# Mutations in a nanobody directed at a UPF0033 domain-containing protein

The target is a UPF0033 domain-containing protein from Bacillota.

Target sequence: MAELIDCRGLSCPEPVLQVRRALQETGEKTLHVLVSSAAARDNVKRAAAALSWEVQVESTEDGYKLILNKS

Starting nanobody sequence: EVQLVESGGGLVQAGGSLRLFCAASGFTLSDYAMAWLRQAPGKRREWVAMISINGYTYYADSVKDRFTISRDNAKNTVSLQMNSLKPEDTAIYFCAAKKGYLTTNENYYPHWGQGTQVTVSS

Backbone model:
């Protein structure tokens, strides 16, 4: 199972901080991140790209799902 | 003093049902993501079910549609209803809690119960 981080309902900058930590610590090649806002989506996407992770974004009923894959 | 205590384990025939409970003391569960994990003999511990502070639920594929996680913040408990039990479900079941966001990475969960044994006989 891919590692999951569900940050829906959290205020910025919390989702970005938690995702950055997870990307630096994870042994997985894929991470799934759930966020509620477009701002969190964009900030997580930017942080993942800075760490050389590729990002696929899907809209959901409750926000966004980001699929992060290690390059 | 933060404590989680599991209960409801036991011996059951295949096809049967059990309900596990996890009671918290020393803190209130309303701000905590909660999880049930299990460890079978000789196997790695694995996530079974999770529930976020907002009530979103997640299940391992092996238990989906058979197990149901629920939280009761008024009673400061989380439960796991286990239906259609199989011998493969035999394990020690642990309750775990972390404040804030939900994650499948068990290393981020600082609070754990001691576990309750579930044994499913054929």
């Amino acid at each position: 199972m891919a590692e999951l981080i569900d940050c829906r309902g959290l205020s910025c900058p919390e989702p970005v901080l938690q995702v950055r930590r997870a990307l630096q610590e994870t042994g997985e090649k894929t991470l799934h991140v759930l966020v509620s806002s477009a701002a969190a989506r964009d900030n997580v996407k930017r942080a993942a790209a800075a760490l050389s992770w590729e990002v696929q974004v899907e809209s959901t009923e409750d926000g966004y799902k980001l699929i992060l894959n290690k390059s | 003093e933060v404590q989680l205590v599991e209960s409801g384990g036991g011996l059951v025939q295949a096809g049967g049902s059990l309900r596990l409970f996890c009671a918290a003391s020393g803190f209130t569960l309303s701000d905590y993501a909660m999880a049930w994990l299990r460890q079978a003999p000789g196997k790695r511990r694995e996530w079974v079910a999770m529930i976020s502070i907002n009530g979103y639920t997640y299940y391992a594929d092996s238990v989906k549609d058979r197990f149901t996680i629920s939280r009761d913040n008024a009673k400061n408990t989380v439960s796991l209803q286990m239906n259609s039990l199989k011998p493969e479900d035999t394990a020690i079941y642990f309750c775990a809690a972390k404040k804030g966001y939900l994650t499948t990475n068990e290393n981020y969960y600082p609070h754990w119960g001691q576990g309750t044994q579930v044994t499913v006989s054929s």

All structures and binding changes described here are computational predictions rather than experimental observations.

## Asn54Pro

The first variant replaces Asn54 in the binder's CDR2, which hydrogen-bonds to the backbone of target Arg8. The predicted verdict is improved binding, and Asn54Pro becomes the current lead. Proline gives up the hydrogen bond and only grazes target Arg8 and Gly9, while binder Tyr58 loses contact with target Leu34. The contacts do not explain the gain; proline may steady the loop by restricting its backbone.

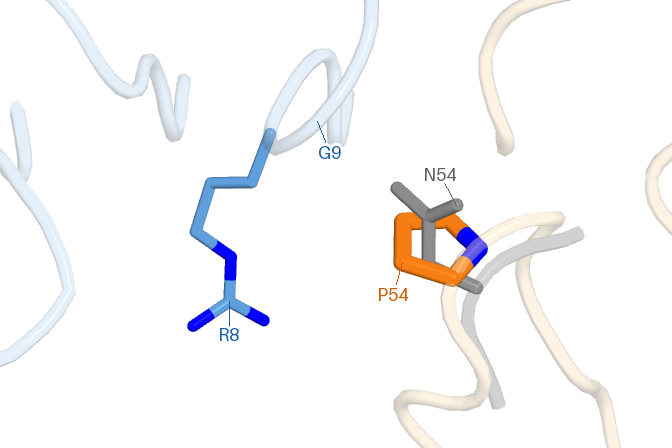
Asn54Pro beside target Arg8 and Gly9, with the old side chain in gray, the new one in orange and target residues in blue. These views use one predicted model apiece and draw its polar contacts as dashes; the description keeps to bonds found in a majority of the models.

## Tyr101Arg

Binder Tyr101, in CDR3, rests against target Ile5, Cys7 and Gln18 and hydrogen-bonds to the last. With arginine here, predicted binding deteriorates sharply relative to the current lead, which is retained. No reliable bound structure emerges, possibly because a charged group is poorly accommodated against the nonpolar isoleucine and cysteine.

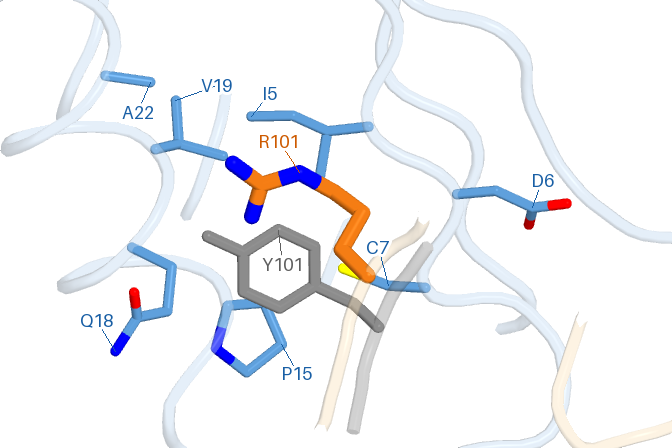
Tyr101Arg laid onto the earlier design's pose, with target Ile5, Asp6, Cys7, Pro15, Gln18, Val19 and Ala22.

## Ser52Thr + Tyr58Phe

In CDR2, Ser52 lightly brushes target Asp6, while Tyr58 lies against target Leu4 and Asp6 and hydrogen-bonds to Asp6 and Arg8. The model suggests that mutating both greatly hinders recognition, and neither change is kept. The complex cannot be placed with confidence. Loss of the tyrosine hydroxyl is a plausible cause, although crowding by threonine's extra methyl group could also contribute.

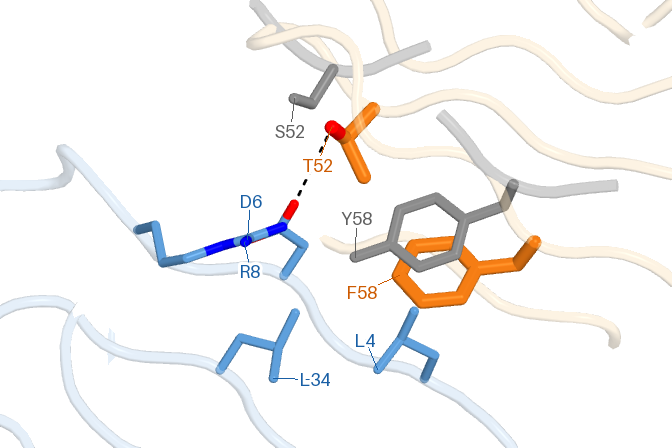
Ser52Thr + Tyr58Phe with target Leu4, Asp6, Arg8 and Leu34.

## Leu102Lys

Leu102 in CDR3 packs against Asp6 on a target strand, and their backbones share a hydrogen bond. For lysine, the computed verdict is much weaker binding, so the current lead stands. The binding geometry becomes uncertain. Since lysine could form the same backbone bond, its long, charged side chain is the likelier difficulty.

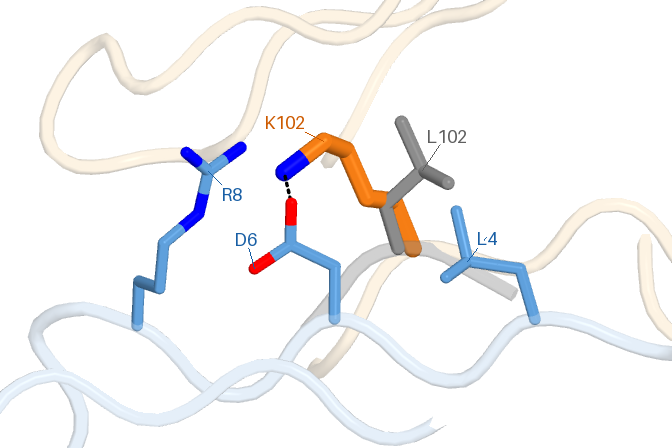
Leu102Lys with target Leu4, Asp6 and Arg8.

## Leu102Val

This variant shortens the same binder leucine, the partner of target Asp6, to valine. Predicted binding falls below that of the current lead, and leucine stays. The backbone hydrogen bond survives but the packing against Asp6 disappears, suggesting that the position needs reach as well as nonpolar character.

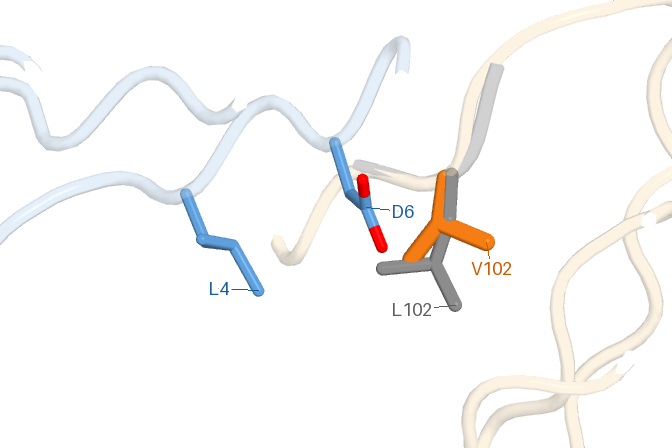
Leu102Val with target Leu4 and Asp6.

## Tyr56Leu

Tyr56 in CDR2 lies against target Arg8 and Asp62 and hydrogen-bonds to the aspartate. The model indicates that leucine severely impairs recognition, and it is set aside. Leucine still touches Arg8 but no longer engages Asp62. Elsewhere, binder Pro54 gains packing with target Gly9 and Leu10, and binder Tyr101 loses its hydrogen bond to target Gln18. A flat ring with a polar tip probably suits the oppositely charged pair better.

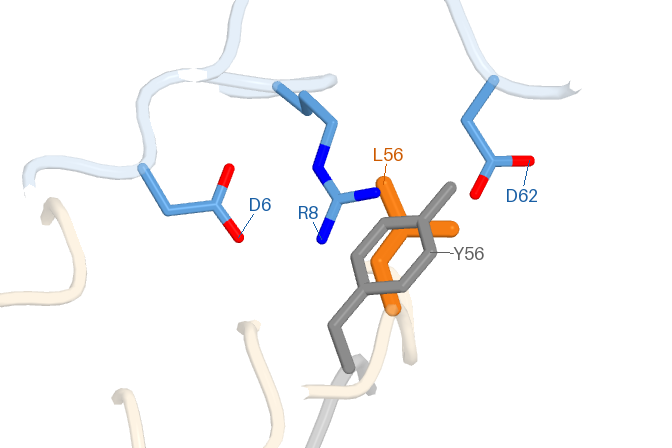
Tyr56Leu with target Asp6, Arg8 and Asp62.

## Gly100Glu + Asn105Lys

Both mutations fall in CDR3, where Gly100 makes marginal contact with target Leu10 and Asn105 touches and hydrogen-bonds to target Glu3. Binding is predicted to be far worse, and the pair is discarded. No dependable pose is found. The new glutamate might strain the loop or repel target Glu14, and lysine might fit poorly in asparagine's place, but these effects cannot be separated.

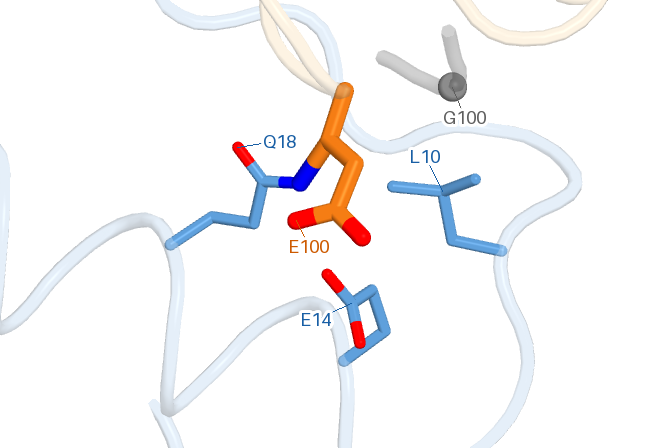
Gly100Glu with target Leu10, Glu14 and Gln18.

## Pro54Glu + Leu102Ile

Binder Pro54 skims target Arg8 and Gly9, and binder Leu102 holds target Asp6 through packing and a backbone hydrogen bond. Against the current lead, modelled binding of the double variant deteriorates greatly, so it is not adopted. Glu54 packs against target Gly9 and Ile102 preserves leucine's contacts, but binder Tyr56 loses its hydrogen bond to target Asp62. A looser CDR2 or isoleucine's branching near the backbone could be responsible.

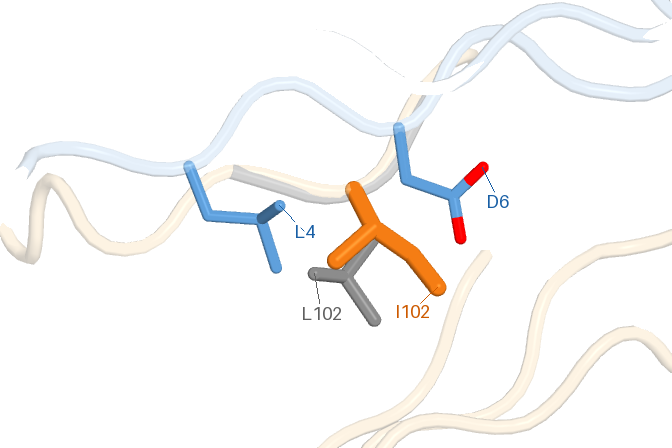
Leu102Ile with target Leu4 and Asp6.

## Pro54Gln + Tyr58Phe

This CDR2 variant changes Pro54, in light contact with target Arg8 and Gly9, and Tyr58, hydrogen-bonded to target Asp6 and Arg8. The model suggests that it hinders recognition, leaving the current lead in place. Gln54 meets target Gly9, and Phe58 packs against target Leu4, Asp6 and Leu34 without the hydrogen bonds. Binder Tyr56 also loses its bond to target Asp62, and binder Tyr108 its packing with target Arg21. Both Phe58 variants fare poorly, which implicates the hydroxyl without isolating it.

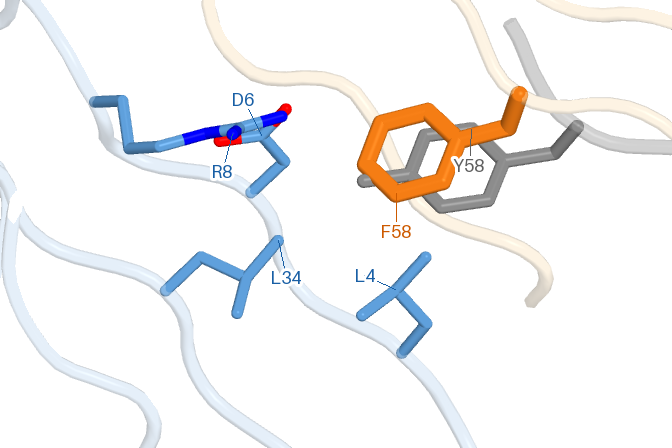
Tyr58Phe with target Leu4, Asp6, Arg8 and Leu34.

## Gly100Tyr

Here a large ring is added at binder Gly100, which scarcely reaches target Leu10. The predicted verdict is weaker binding, and glycine remains. Tyr100 packs against target Glu14, while its binder neighbour Tyr101 loses the hydrogen bond to target Gln18. The loop may depend on glycine's small size or backbone freedom.

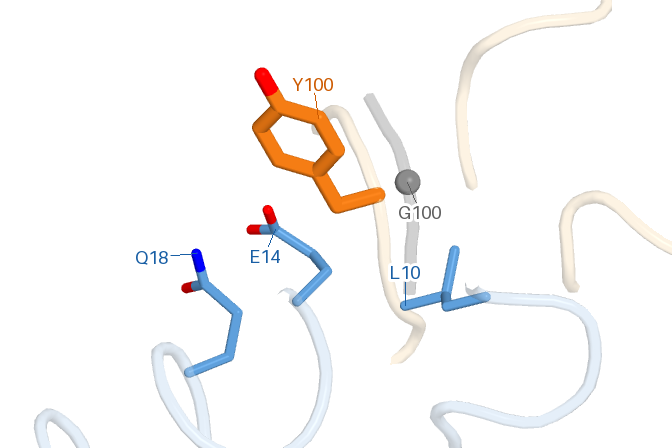
Gly100Tyr with target Leu10, Glu14 and Gln18.

## Tyr101Leu

Leucine replaces binder Tyr101, which covers target Ile5, Cys7 and Gln18 and hydrogen-bonds to the glutamine. Computed binding drops steeply relative to the current lead, and the mutation is rejected. Leucine touches the same residues plus target Asp6, but lacks the hydrogen bond. Binder Tyr56 loses its bond to target Asp62, and binder Tyr108 its packing with target Arg21, so the cost may include a wider shift of the interface.

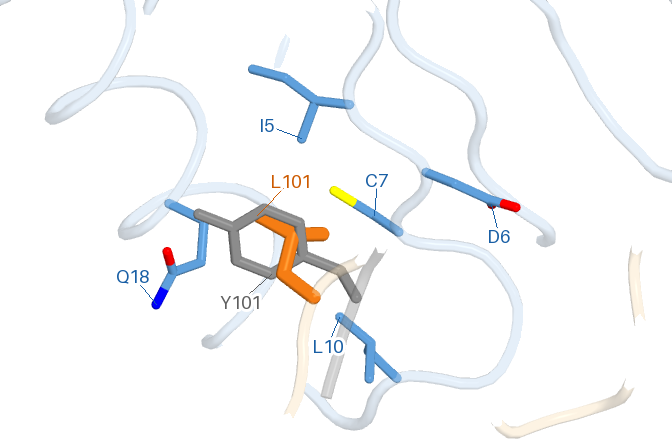
Tyr101Leu with target Ile5, Asp6, Cys7, Leu10 and Gln18.

## Thr104Ser

Thr104 in CDR3 packs against target Leu4 and hydrogen-bonds to its backbone through both main chain and side chain. The model suggests that serine enhances recognition, and Thr104Ser joins Asn54Pro in the current lead. Serine keeps these interactions, and binder Leu102 now also packs against Leu4. Removing the methyl group may let the chains settle together while preserving the hydroxyl.

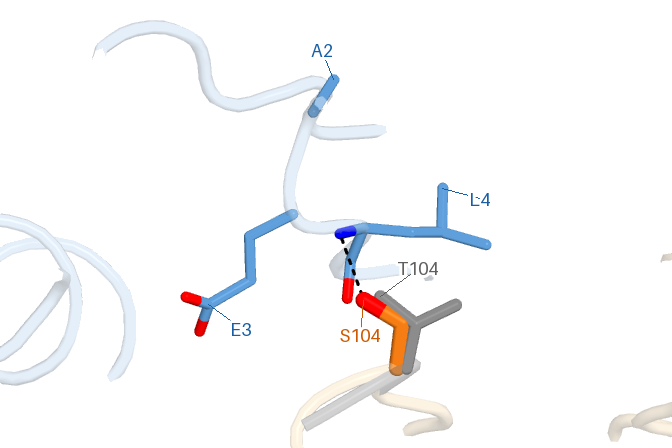
Thr104Ser with target Ala2, Glu3 and Leu4.

## Tyr108Lys

Tyr108 in CDR3 leans on Arg21 and hydrogen-bonds to Glu25, both in a target helix. With lysine, predicted binding holds about steady, and the current lead is unchanged. Lys108 forms a salt bridge with Glu25 but brings its positive charge close to Arg21, so attraction and repulsion may roughly cancel.

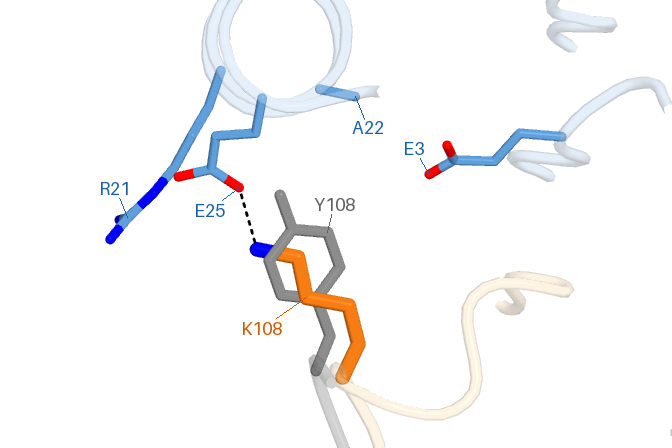
Tyr108Lys with target Glu3, Arg21, Ala22 and Glu25.

## Tyr56Arg + Lys98Gln

Binder Tyr56 spans target Arg8 and Asp62, whereas Lys98 in CDR3 has no persistent target contact. Predicted binding deteriorates markedly relative to the current lead, and both mutations are dropped. Arg56 forms a salt bridge with Asp62 but lies against the like-charged Arg8, and Gln98 finds no stable partner. Repulsion at position 56 is a reasonable explanation, though an indirect effect of Lys98Gln cannot be excluded.

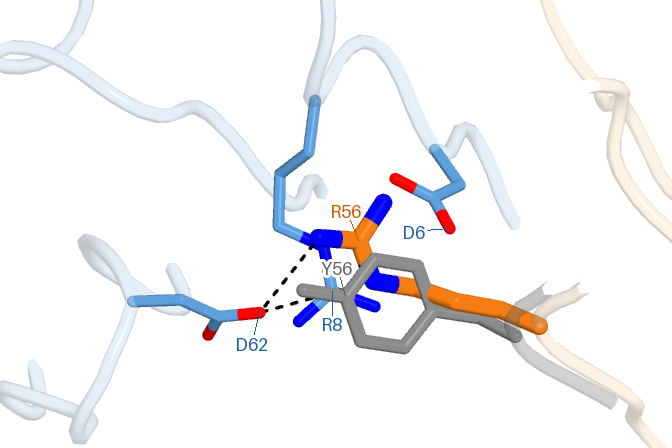
Tyr56Arg with target Asp6, Arg8 and Asp62.

## Tyr108Phe

This mutation removes the hydroxyl from binder Tyr108, which rests on target Arg21 and hydrogen-bonds to target Glu25. The model points to poorer recognition, so tyrosine is kept. Phenylalanine packs against both residues without the hydrogen bond. Given that lysine is tolerated, a polar link to Glu25 appears to matter more than the ring alone.

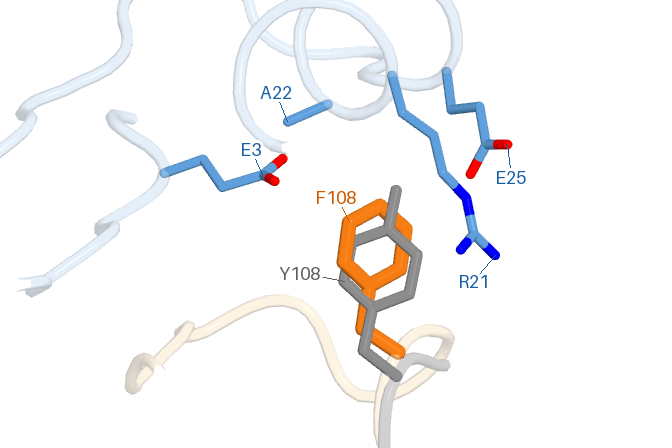
Tyr108Phe with target Glu3, Arg21, Ala22 and Glu25.

## Pro54His

In the current lead, binder Pro54 sits against target Gly9. The computed verdict on histidine is worsened binding, and proline stays. His54 keeps that contact and hydrogen-bonds to the backbone of target Arg8, while binder Tyr58 regains target Leu34. The added contacts do not account for the decline, which again suggests that proline contributes through loop shape.

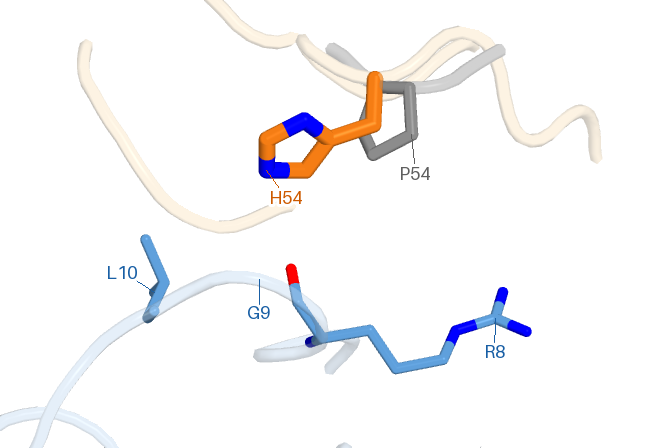
Pro54His with target Arg8, Gly9 and Leu10.

## Asn105Tyr

Binder Asn105 packs against target Glu3 and hydrogen-bonds to it. With tyrosine, expected binding falls far below that of the current lead, and the variant is abandoned. Tyr105 still touches Glu3, but also reaches target Thr26 and hydrogen-bonds there instead. Binder Trp47 gains contact with target Met1, and binder Ser104 bonds to Glu3. These gains leave the loss unexplained, although the bulky ring may strain the local fit.

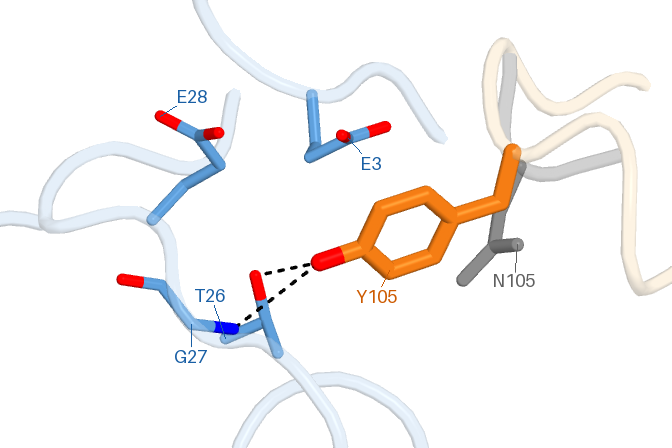
Asn105Tyr with target Glu3, Thr26, Gly27 and Glu28.

## Lys99Ala + Tyr101Pro

In CDR3, Lys99 has no lasting target contact, while Tyr101 packs against target Ile5, Cys7 and Gln18 and hydrogen-bonds to Gln18. The model suggests that the pair enhances recognition, and it enters the current lead. Ala99 likewise lacks steady contact, and Pro101 packs against target Cys7, Leu10 and Gln18. Binder Lys98 takes over the bond to Gln18, and binder Tyr108 adds packing with target Glu25. Proline may shape the loop as arginine and leucine cannot, but neither mutation can be credited alone.

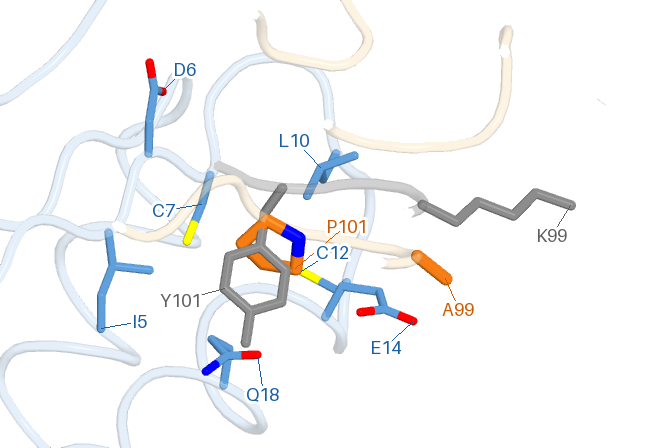
Lys99Ala + Tyr101Pro with target Ile5, Asp6, Cys7, Leu10, Cys12, Glu14 and Gln18.

## Asn54Pro + Lys99Ala + Tyr101Pro + Thr104Ser

The best design combines these four mutations. It is predicted to bind far better than the starting nanobody, and its interface is modelled with confidence.

Final sequence: EVQLVESGGGLVQAGGSLRLFCAASGFTLSDYAMAWLRQAPGKRREWVAMISIPGYTYYADSVKDRFTISRDNAKNTVSLQMNSLKPEDTAIYFCAAKAGPLTSNENYYPHWGQGTQVTVSS

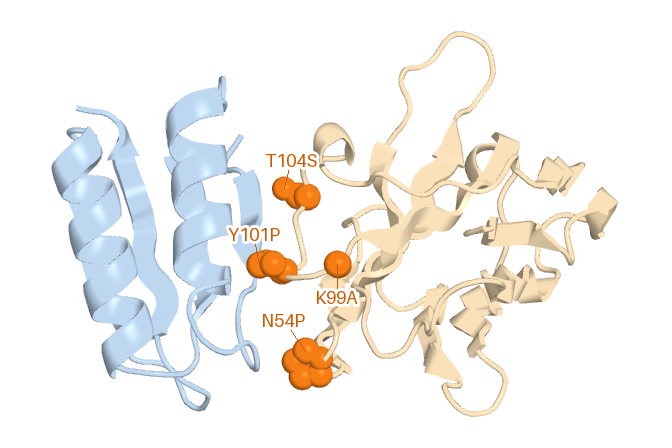
The final complex, with the target in pale blue, the binder in pale orange and the mutated side chains as orange spheres.

The predictions favor a binder whose CDR3 residues 102 to 104 hydrogen-bond along the target backbone at Leu4 and Asp6, with leucine's nonpolar reach at 102 and a small hydroxyl-bearing serine at 104. Tyrosines flank this core, each offering a ring and a hydrogen bond: binder Tyr56 at target Arg8 and Asp62, Tyr58 at target Leu4, Asp6 and Arg8, and Tyr108 at target Arg21 and Glu25. Proline is preferred at binder position 54 and, together with Ala99, at 101, leaving Lys98 to engage target Gln18.

In the binder, the predictions argue against bulk in place of Gly100 or Asn105, positive charge at 101 or 102, leucine at 56 or 101, and loss of polar bonding at 108 and probably 58. They favor a close fit to the target's strand and its charged neighbours over the mere addition of contacts.